Designing an antibody against a DUF3540 domain-containing protein

The target is a DUF3540 domain-containing protein from Myxococcota, possibly just one domain of it.

Target sequence: MSDSSASSEGARGAHLAWAKGGTAELVSLADDAIVLRSTTPAPPGARLEATFEGRAVKIKSHGTHKEADGSFTLKGRLVDANRELRDALARVAQGVG

Starting antibody Fv: VH: QVQLQESGPGLVAPSQSLSITCTVSGFSLTSYDINWVRQPPGKGLEWLGMIWDGGGTDYNSALKSRLSISKDNSKSQVFLKMNSLHTDDTARYYCARDDGDDRDYWGQGTTVTVSS VL: DIVLTQSPASLSASVGETVTITCRASGNIYGLLAWYQQKQGKSPQLLVYYTSKLADGVPSRFSGSGSGTQYSLKINSLQPDDFGSYYCQHSHDFPWTFGGGTKLEIK

Backbone model:
Amino acid sequence: MSDSSASSEGARGAHLAWAKGGTAELVSLADDAIVLRSTTPAPPGARLEATFEGRAVKIKSHGTHKEADGSFTLKGRLVDANRELRDALARVAQGVG
Amino acid sequence: QVQLQESGPGLVAPSQSLSITCTVSGFSLTSYDINWVRQPPGKGLEWLGMIWDGGGTDYNSALKSRLSISKDNSKSQVFLKMNSLHTDDTARYYCARDDGDDRDYWGQGTTVTVSS
Amino acid sequence: DIVLTQSPASLSASVGETVTITCRASGNIYGLLAWYQQKQGKSPQLLVYYTSKLADGVPSRFSGSGSGTQYSLKINSLQPDDFGSYYCQHSHDFPWTFGGGTKLEIK
């Protein structure tokens, strides 16, 4: 139970649409390390493609963990992201849109 | 052309260490992960572990205490080391690229026999 | 660790027949399952990933299906080049494990 940060969890809001179907909500971004809440699982090592606000997003999966609500927490790394994409994702992760 | 090729010692005595080199070409080790898989004679495939493009590793839980995977990105080489060899470590050892749309790039394998 | 149980361990079939190989997982792998073909004396080659997606260059007479803990590989209209061994592998959580294999012999 990591309840010490519960009141700050409301900063999430962005949705990524996976190219192969399903969606994800951005949880955090630090440098290239990205955490998402996804409707679909992905194996470690997978190369994932999505769109975010009309921009292409590429993510290297570090695997998914099934959550009690049926969603998956996906950890991964941004691949080949330009500054505009990084800034857009960072603003959403911080709750600034 | 994506290629992987394993090079190993052939014959090793029990209790010694095994070192195998996987040399890759046609792609960068900073962009792809490399898996190690072995196959004992006449038996099935066993996943040994993986080194990530960033250098982290994950191992088969049963073998983790004896395994070490490392790489040299500038030489396009990945290294498998296994300590404390037993005769049942006799196998053909493969490295494989296991990422992206083309998940079917395996080396030809190298046979290692552990015998006194 | 997830254990994958393949069946049958071996089978013989004639050219032109249809065969099905099964892979049962000891826990849910959420469709993160691949099939590999290994011909005699050769390295494994990817046939199917994510349960049902064919790898590049794999003929459509191969098809994969399944969900949860139950998965299958179907080979329609067997060709002489199809004999060899077939392995399933999951990629859900580490360690990634293979099934025990199915040896397909052509009569």
């Amino acid at each position: 139970m990591s309840d010490s940060s519960a009141s700050s969890e409301g900063a999430r809001g962005a949705h990524l649409a996976w190219a192969k179907g399903g969606t994800a909500e951005l949880v955090s971004l630090a440098d290239d390390a990205i955490v998402l809440r996804s409707t679909t699982p992905a194996p470690p090592g997978a190369r994932l493609e999505a769109t975010f606000e009309g921009r292409a997003v590429k993510i290297k999966s570090h695997g998914t963990h099934k959550e009690a609500d049926g969603s998956f927490t996906l950890k991964g790394r941004l691949v080949d992201a330009n500054r505009e994409l990084r800034d857009a994702l960072a603003r959403v992760a911080q709750g600034v849109g | 052309q994506v290629q992987l090729q394993e090079s190993g010692p052939g014959l090793v005595a029990p209790s010694q260490s095994l070192s195998i080199t996987c040399t890759v070409s046609g792609f960068s080790l900073t962009s792809y992960d490399i898996n190690w898989v072995r196959q004992p004679p006449g038996k099935g495939l066993e996943w040994l572990g993986m080194i990530w493009d960033g250098g982290g590793t994950d191992y088969n839980s049963a073998l983790k205490s004896r395994l070490s995977i490392s790489k040299d990105n500038s030489k396009s080489q990945v290294f498998l080391k296994m300590n404390s060899l037993h005769t049942d470590d006799t196998a053909r050892y493969y490295c494989a690229r296991d990422d992206g749309d083309d998940r079917d790039y395996w080396g030809q394998g190298t046979t290692v026999t552990v015998s006194s | 660790d997830i254990v994958l149980t393949q069946s049958p361990a071996s089978l013989s079939a004639s050219v032109g027949e249809t065969v099905t190989i099964t892979c049962r997982a000891s826990g849910n792998i959420y469709g993160l399952l691949a099939w590999y073909q290994q011909k005699q004396g050769k390295s494994p080659q990817l046939l199917v990933y994510y349960t049902s997606k064919l790898a590049d260059g794999v003929p459509s007479r191969f098809s994969g299906s399944g969900s949860g803990t139950q998965y299958s590989l179907k080979i329609n209209s067997l060709q002489p080049d199809d004999f060899g061994s077939y392995y399933c592998q999951h990629s859900h959580d580490f360690p990634w494990t293979f099934g025990g294999g199915t040896k397909l012999e052509i009569k």

Residues are numbered sequentially along each chain. The site combines a proline-rich loop, P41 to P44, with strands bearing R47, K60, H62, K66, F72 and R77; K20 lies on another loop. The heavy chain mainly meets the basic residues, and the light chain the prolines. Nothing here comes from binding measurements: every structure and effect is a prediction.

Each mutant is built on and compared with the running best, initially the starting Fv. Antibody substitutions and residues are labelled heavy-chain or light-chain; unlabelled residues are the target's.

Q: What does heavy-chain Y32F/D33P do?

A: It is predicted to bind far worse, with no reliable pose. In CDR-H1, heavy-chain Y32 rested against R47 and heavy-chain D33 formed a salt bridge with K60. Proline removes that charge and constrains the backbone, probably a greater disturbance than losing tyrosine's hydroxyl.

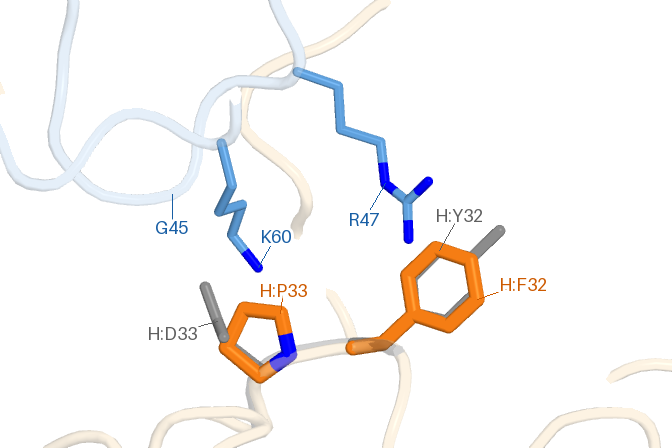
Heavy-chain Y32F/D33P laid onto the earlier pose near R47 and K60, with old side chains gray, new ones orange and target residues blue. The close-ups each come from a single predicted structure, whose polar contacts are dashed; the description keeps to bonds found in a majority of the models.

Q: How does light-chain Y30F/L32F, in CDR-L1, fare?

A: Predicted binding is about the same, so the running best stays. Light-chain F30 keeps P41 and F72 but loses K66. Light-chain F32 extends leucine's contact with P43 to P41 and A42, while light-chain Y50 leaves P43. Gains and losses may cancel.

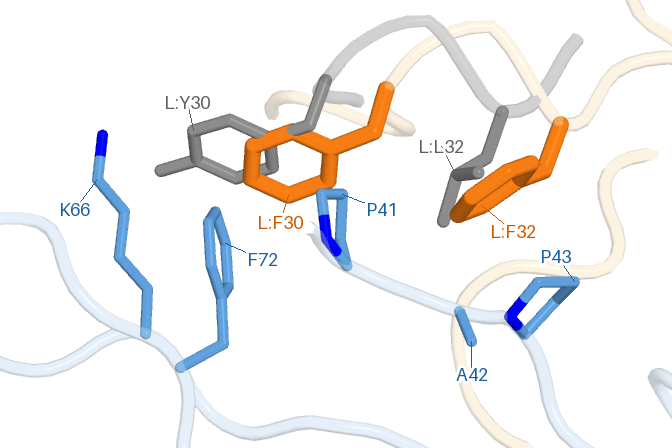
Light-chain Y30F/L32F with P41, A42, P43, K66 and F72.

Q: What about light-chain S91L/W96F, in CDR-L3?

A: This mutant is predicted to bind better and becomes the running best. Light-chain L91 only grazes P43 and P44, as serine did, and light-chain F96 takes over tryptophan's contact with P44. Nonpolar side chains suit proline rings, but these unchanged contacts do not explain the gain.

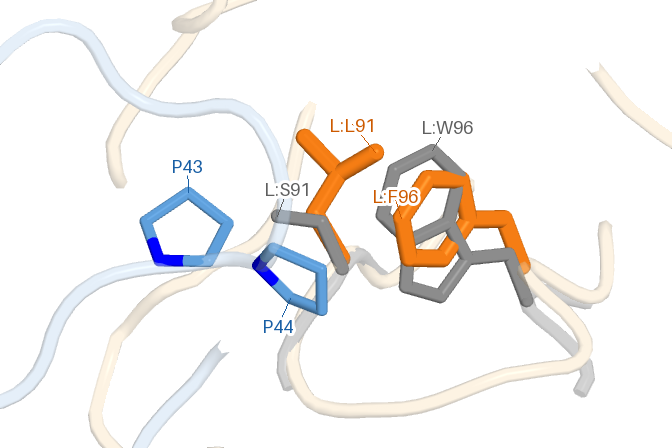
Light-chain S91L/W96F beside P43 and P44.

Q: What follows from heavy-chain D33Q/D53Q with light-chain Y30M/D93L?

A: Far worse binding is predicted, and the pose is unresolved. Heavy-chain D33 paired with K60, and heavy-chain D53, in CDR-H2, with K60 and R77. Neutral glutamines cannot make those salt bridges, a likely cause. The mutant also gives up the light-chain Y30 ring against P41, K66 and F72; light-chain D93 merely brushed P44.

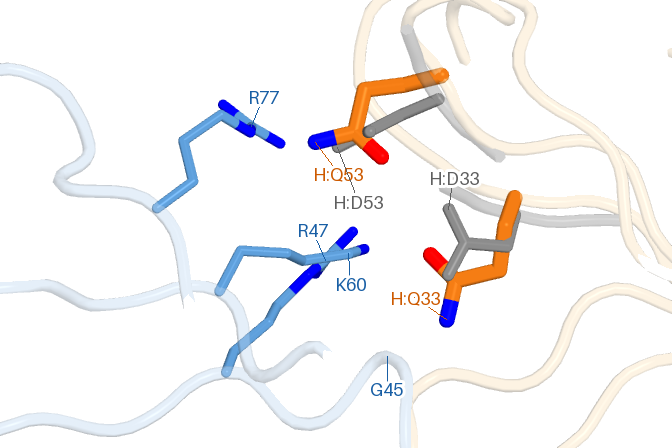
Heavy-chain D33Q/D53Q laid onto the earlier pose near R47, K60 and R77.

Q: How does heavy-chain D33S/D53E with light-chain L91I/F96R compare?

A: It is predicted to bind far worse, without a dependable pose. Heavy-chain E53 keeps its charge but is longer, and heavy-chain S33 offers K60 no charge. Light-chain R96 puts a cation where a ring met P44, while light-chain I91 reshapes a marginal contact. The damage could be shared.

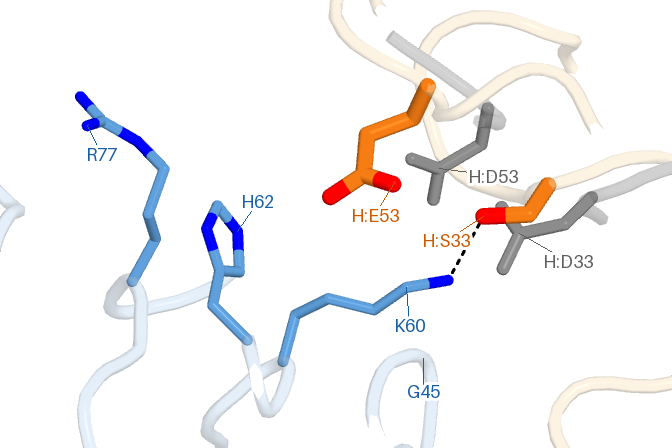
Heavy-chain D33S/D53E with K60, H62 and R77.

Q: What happens with heavy-chain Y32F/D53N/D99E/D101E?

A: The prediction is far worse binding. Heavy-chain F32 still meets R47, but heavy-chain N53 keeps only a hydrogen bond to K60 in place of the salt bridges. In CDR-H3, heavy-chain E99 stays peripheral and heavy-chain E101 loses aspartate's bridge to K20. The pose shifts, and the backbone hydrogen bond between heavy-chain G100 and A46 disappears. Lost charge pairing is a plausible cause.

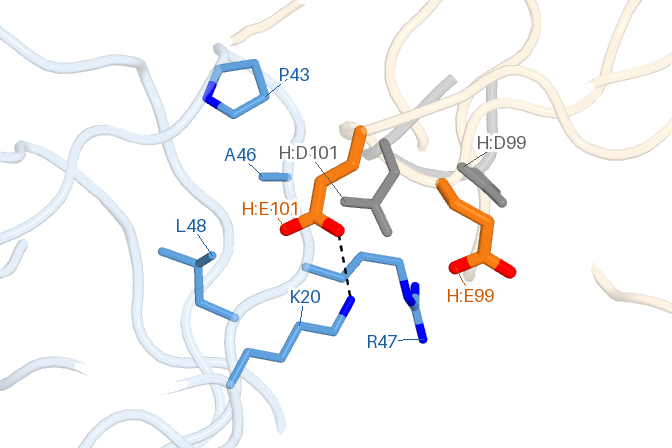
Heavy-chain D99E/D101E near K20, A46 and R47.

Q: And heavy-chain D53Y/D99E?

A: This pair is predicted to bind far worse. Heavy-chain Y53 lies against K60 without pairing with it or R77. Heavy-chain E99 gains salt bridges to R47 and K60, but the pose moves and heavy-chain G100 loses its bond to A46. An acid elsewhere apparently cannot stand in for heavy-chain D53.

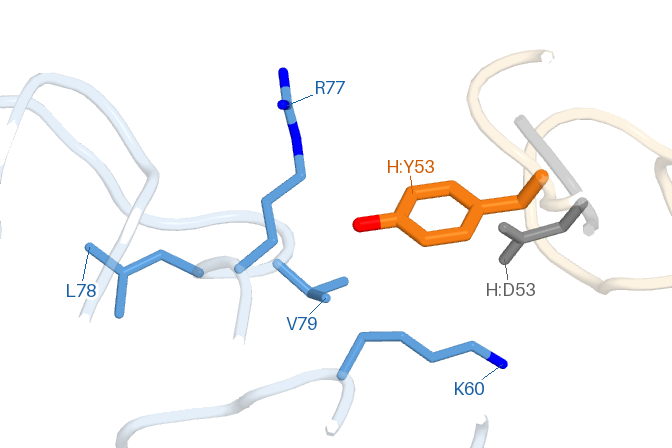
Heavy-chain D53Y with K60 and R77.

Q: What is the effect of heavy-chain S31E/W52Q?

A: Binding is predicted to be far worse. Heavy-chain E31 preserves the backbone hydrogen bond to R47. Heavy-chain W52 covered P44, G45, K60 and H62, whereas glutamine makes no lasting contact, and the heavy-chain G100 bond goes too. Losing that broad aromatic surface probably dominates.

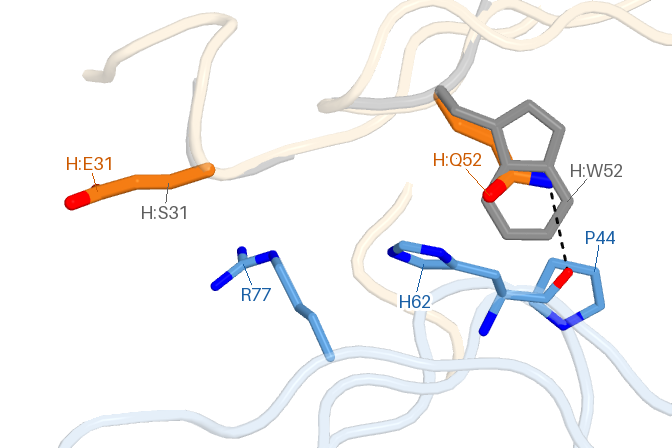
Heavy-chain S31E/W52Q near P44, H62 and R77, with the old binder laid onto the new pose.

Q: How does heavy-chain D53N with light-chain Y30F/L91W/F94Y perform?

A: It is predicted to bind far worse and has no trustworthy pose. Light-chain F30 appeared earlier in a tolerated pair. Suspicion falls more on the missing heavy-chain D53 charge, although light-chain W91 and Y94 could crowd the proline loop, where light-chain F94 met P44.

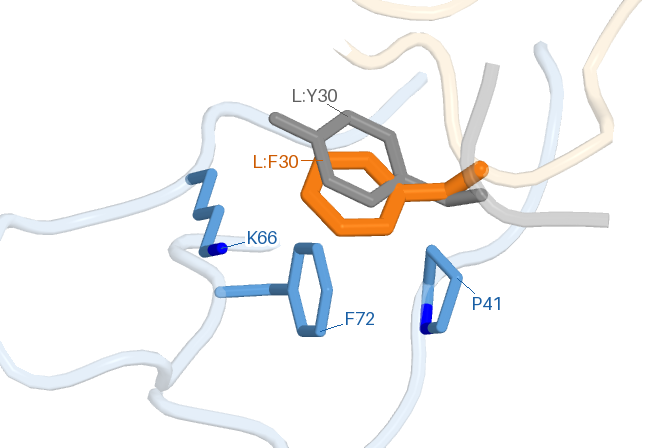
Light-chain Y30F with P41, K66 and F72.

Q: What comes of heavy-chain Y32D with light-chain D93Y?

A: Predicted binding is worse. Heavy-chain D32 trades ring contact with R47 for a salt bridge, and light-chain Y93 settles against P44. Both look favorable, so the contacts leave the loss unexplained. Perhaps R47 is better served by a ring, since exposed charges pay to shed water.

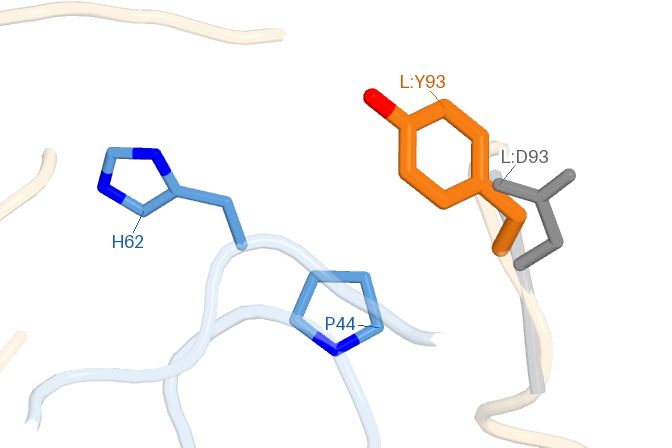
Light-chain D93Y beside P44 and H62.

Q: What does heavy-chain Y32W with light-chain H92F change?

A: The mutant is predicted to bind about equally well and is not kept. Heavy-chain W32 maintains an aromatic face against R47, and light-chain F92, like histidine, just skims P44 and T64. The heavy-chain G100 bond to A46 is lost, suggesting it is dispensable.

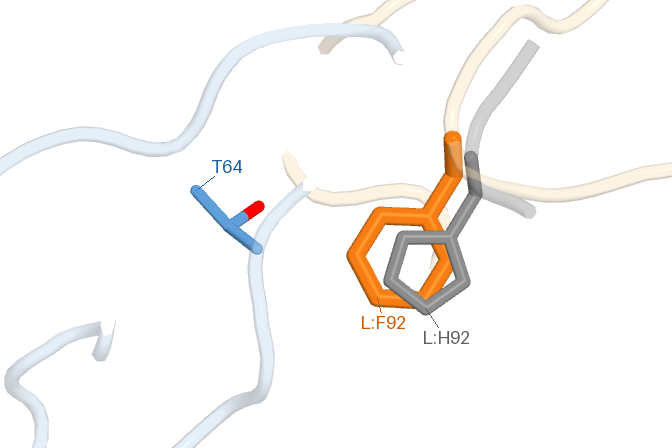
Light-chain H92F near T64.

Q: How about heavy-chain D98N with light-chain D93R?

A: Better binding is predicted, making this the running best. Heavy-chain position 98 stays clear of the target, and light-chain position 93 still only brushes P44. Heavy-chain D99 gains contact with R47, while heavy-chain G100 loses A46 and light-chain Y30 loses P41. The benefit may be indirect, through loop shape; the contacts do not settle it.

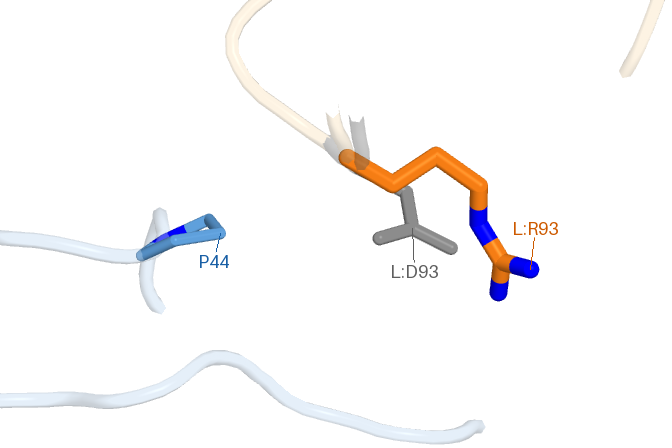
Light-chain D93R near P44.

Q: What results from light-chain L32F/Y50F?

A: This mutant is predicted to bind far worse. Light-chain F32 touches P41, A42 and P43, as leucine now does, but light-chain F50, in CDR-L2, loses P43. Light-chain L91 also leaves P43, light-chain Y30 exchanges K66 for P41, and heavy-chain D99 leaves R47. Light-chain L32F was tolerated in an earlier pair, so the missing hydroxyl is the likelier cause, though the background differs.

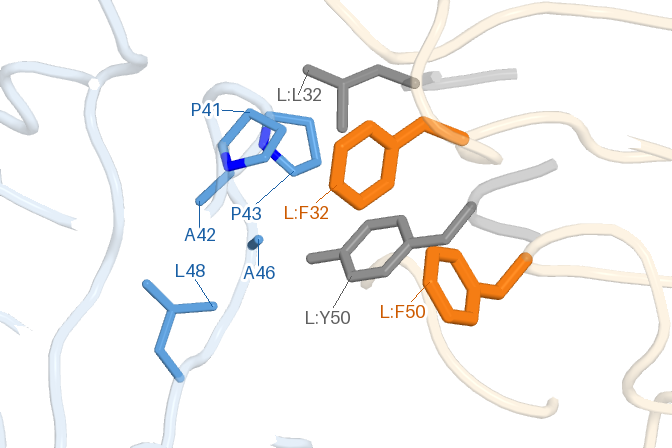
Light-chain L32F/Y50F with P41, A42 and P43.

Q: Where does heavy-chain G54I/D101S/D104A with light-chain I29V stand?

A: It is predicted to bind better and takes over as the running best. Heavy-chain I54 reaches R77, which glycine did not, and light-chain Y30 regains P41. Heavy-chain S101 gives up the K20 salt bridge, while heavy-chain position 104 and light-chain position 29 remain out of contact. Isoleucine against arginine's hydrocarbon stem may help, but no substitution is isolated.

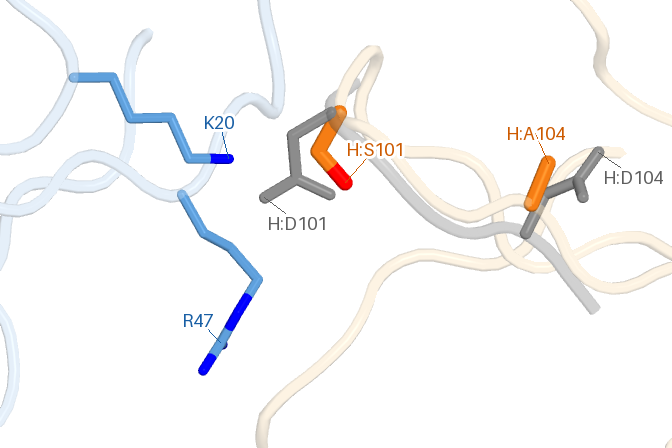
Heavy-chain D101S/D104A with K20 and R47.

Q: What does heavy-chain D33W/S101D do?

A: Predicted binding is far worse, and the pose is uncertain. Heavy-chain D101 restores a residue that earlier running bests carried. That points to heavy-chain W33, which replaces the small acid paired with K60 by a bulky neutral ring.

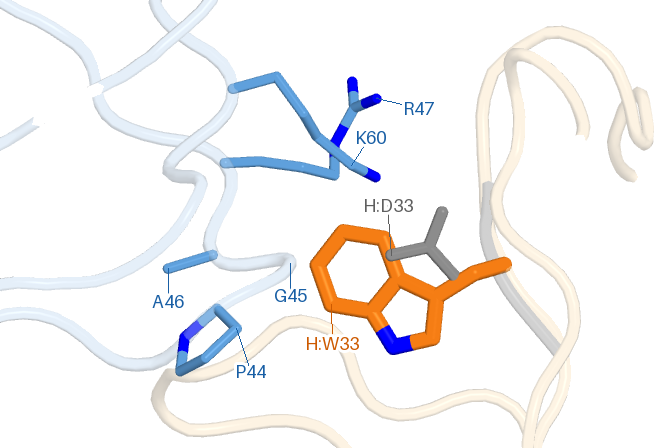
Heavy-chain D33W laid onto the earlier pose near P44, R47 and K60.

The overall best carries heavy-chain G54I/D98N/D101S/D104A and light-chain I29V/S91L/D93R/W96F. It is predicted to bind far better than the start, with a confidently modelled interface.

Final Fv: VH: QVQLQESGPGLVAPSQSLSITCTVSGFSLTSYDINWVRQPPGKGLEWLGMIWDIGGTDYNSALKSRLSISKDNSKSQVFLKMNSLHTDDTARYYCARNDGSDRAYWGQGTTVTVSS VL: DIVLTQSPASLSASVGETVTITCRASGNVYGLLAWYQQKQGKSPQLLVYYTSKLADGVPSRFSGSGSGTQYSLKINSLQPDDFGSYYCQHLHRFPFTFGGGTKLEIK

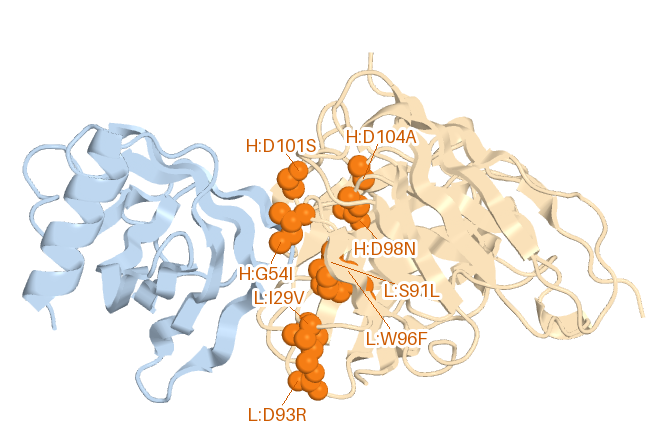
The final complex, with the target pale blue, the binder pale orange and side chains that differ from the start as orange spheres.

The predictions favor aspartates at heavy-chain 33 and 53, facing K60 and, for the latter, R77. Every mutant replacing either fared far worse, though always alongside other substitutions. They also favor tryptophan at heavy-chain 52, an aromatic ring at heavy-chain 32 against R47, and possibly isoleucine at heavy-chain 54 against R77.

Around the proline loop, they favor nonpolar and aromatic surfaces: light-chain Y30, L32, L91, F94 and F96, plus light-chain Y50, which meets P43 and hydrogen-bonds to the P41 backbone in the final model. The K20 salt bridge appears optional. Avoid removing the central acids or stripping rings from the interface, and do not assume that another salt bridge will improve predicted binding merely because the site is basic.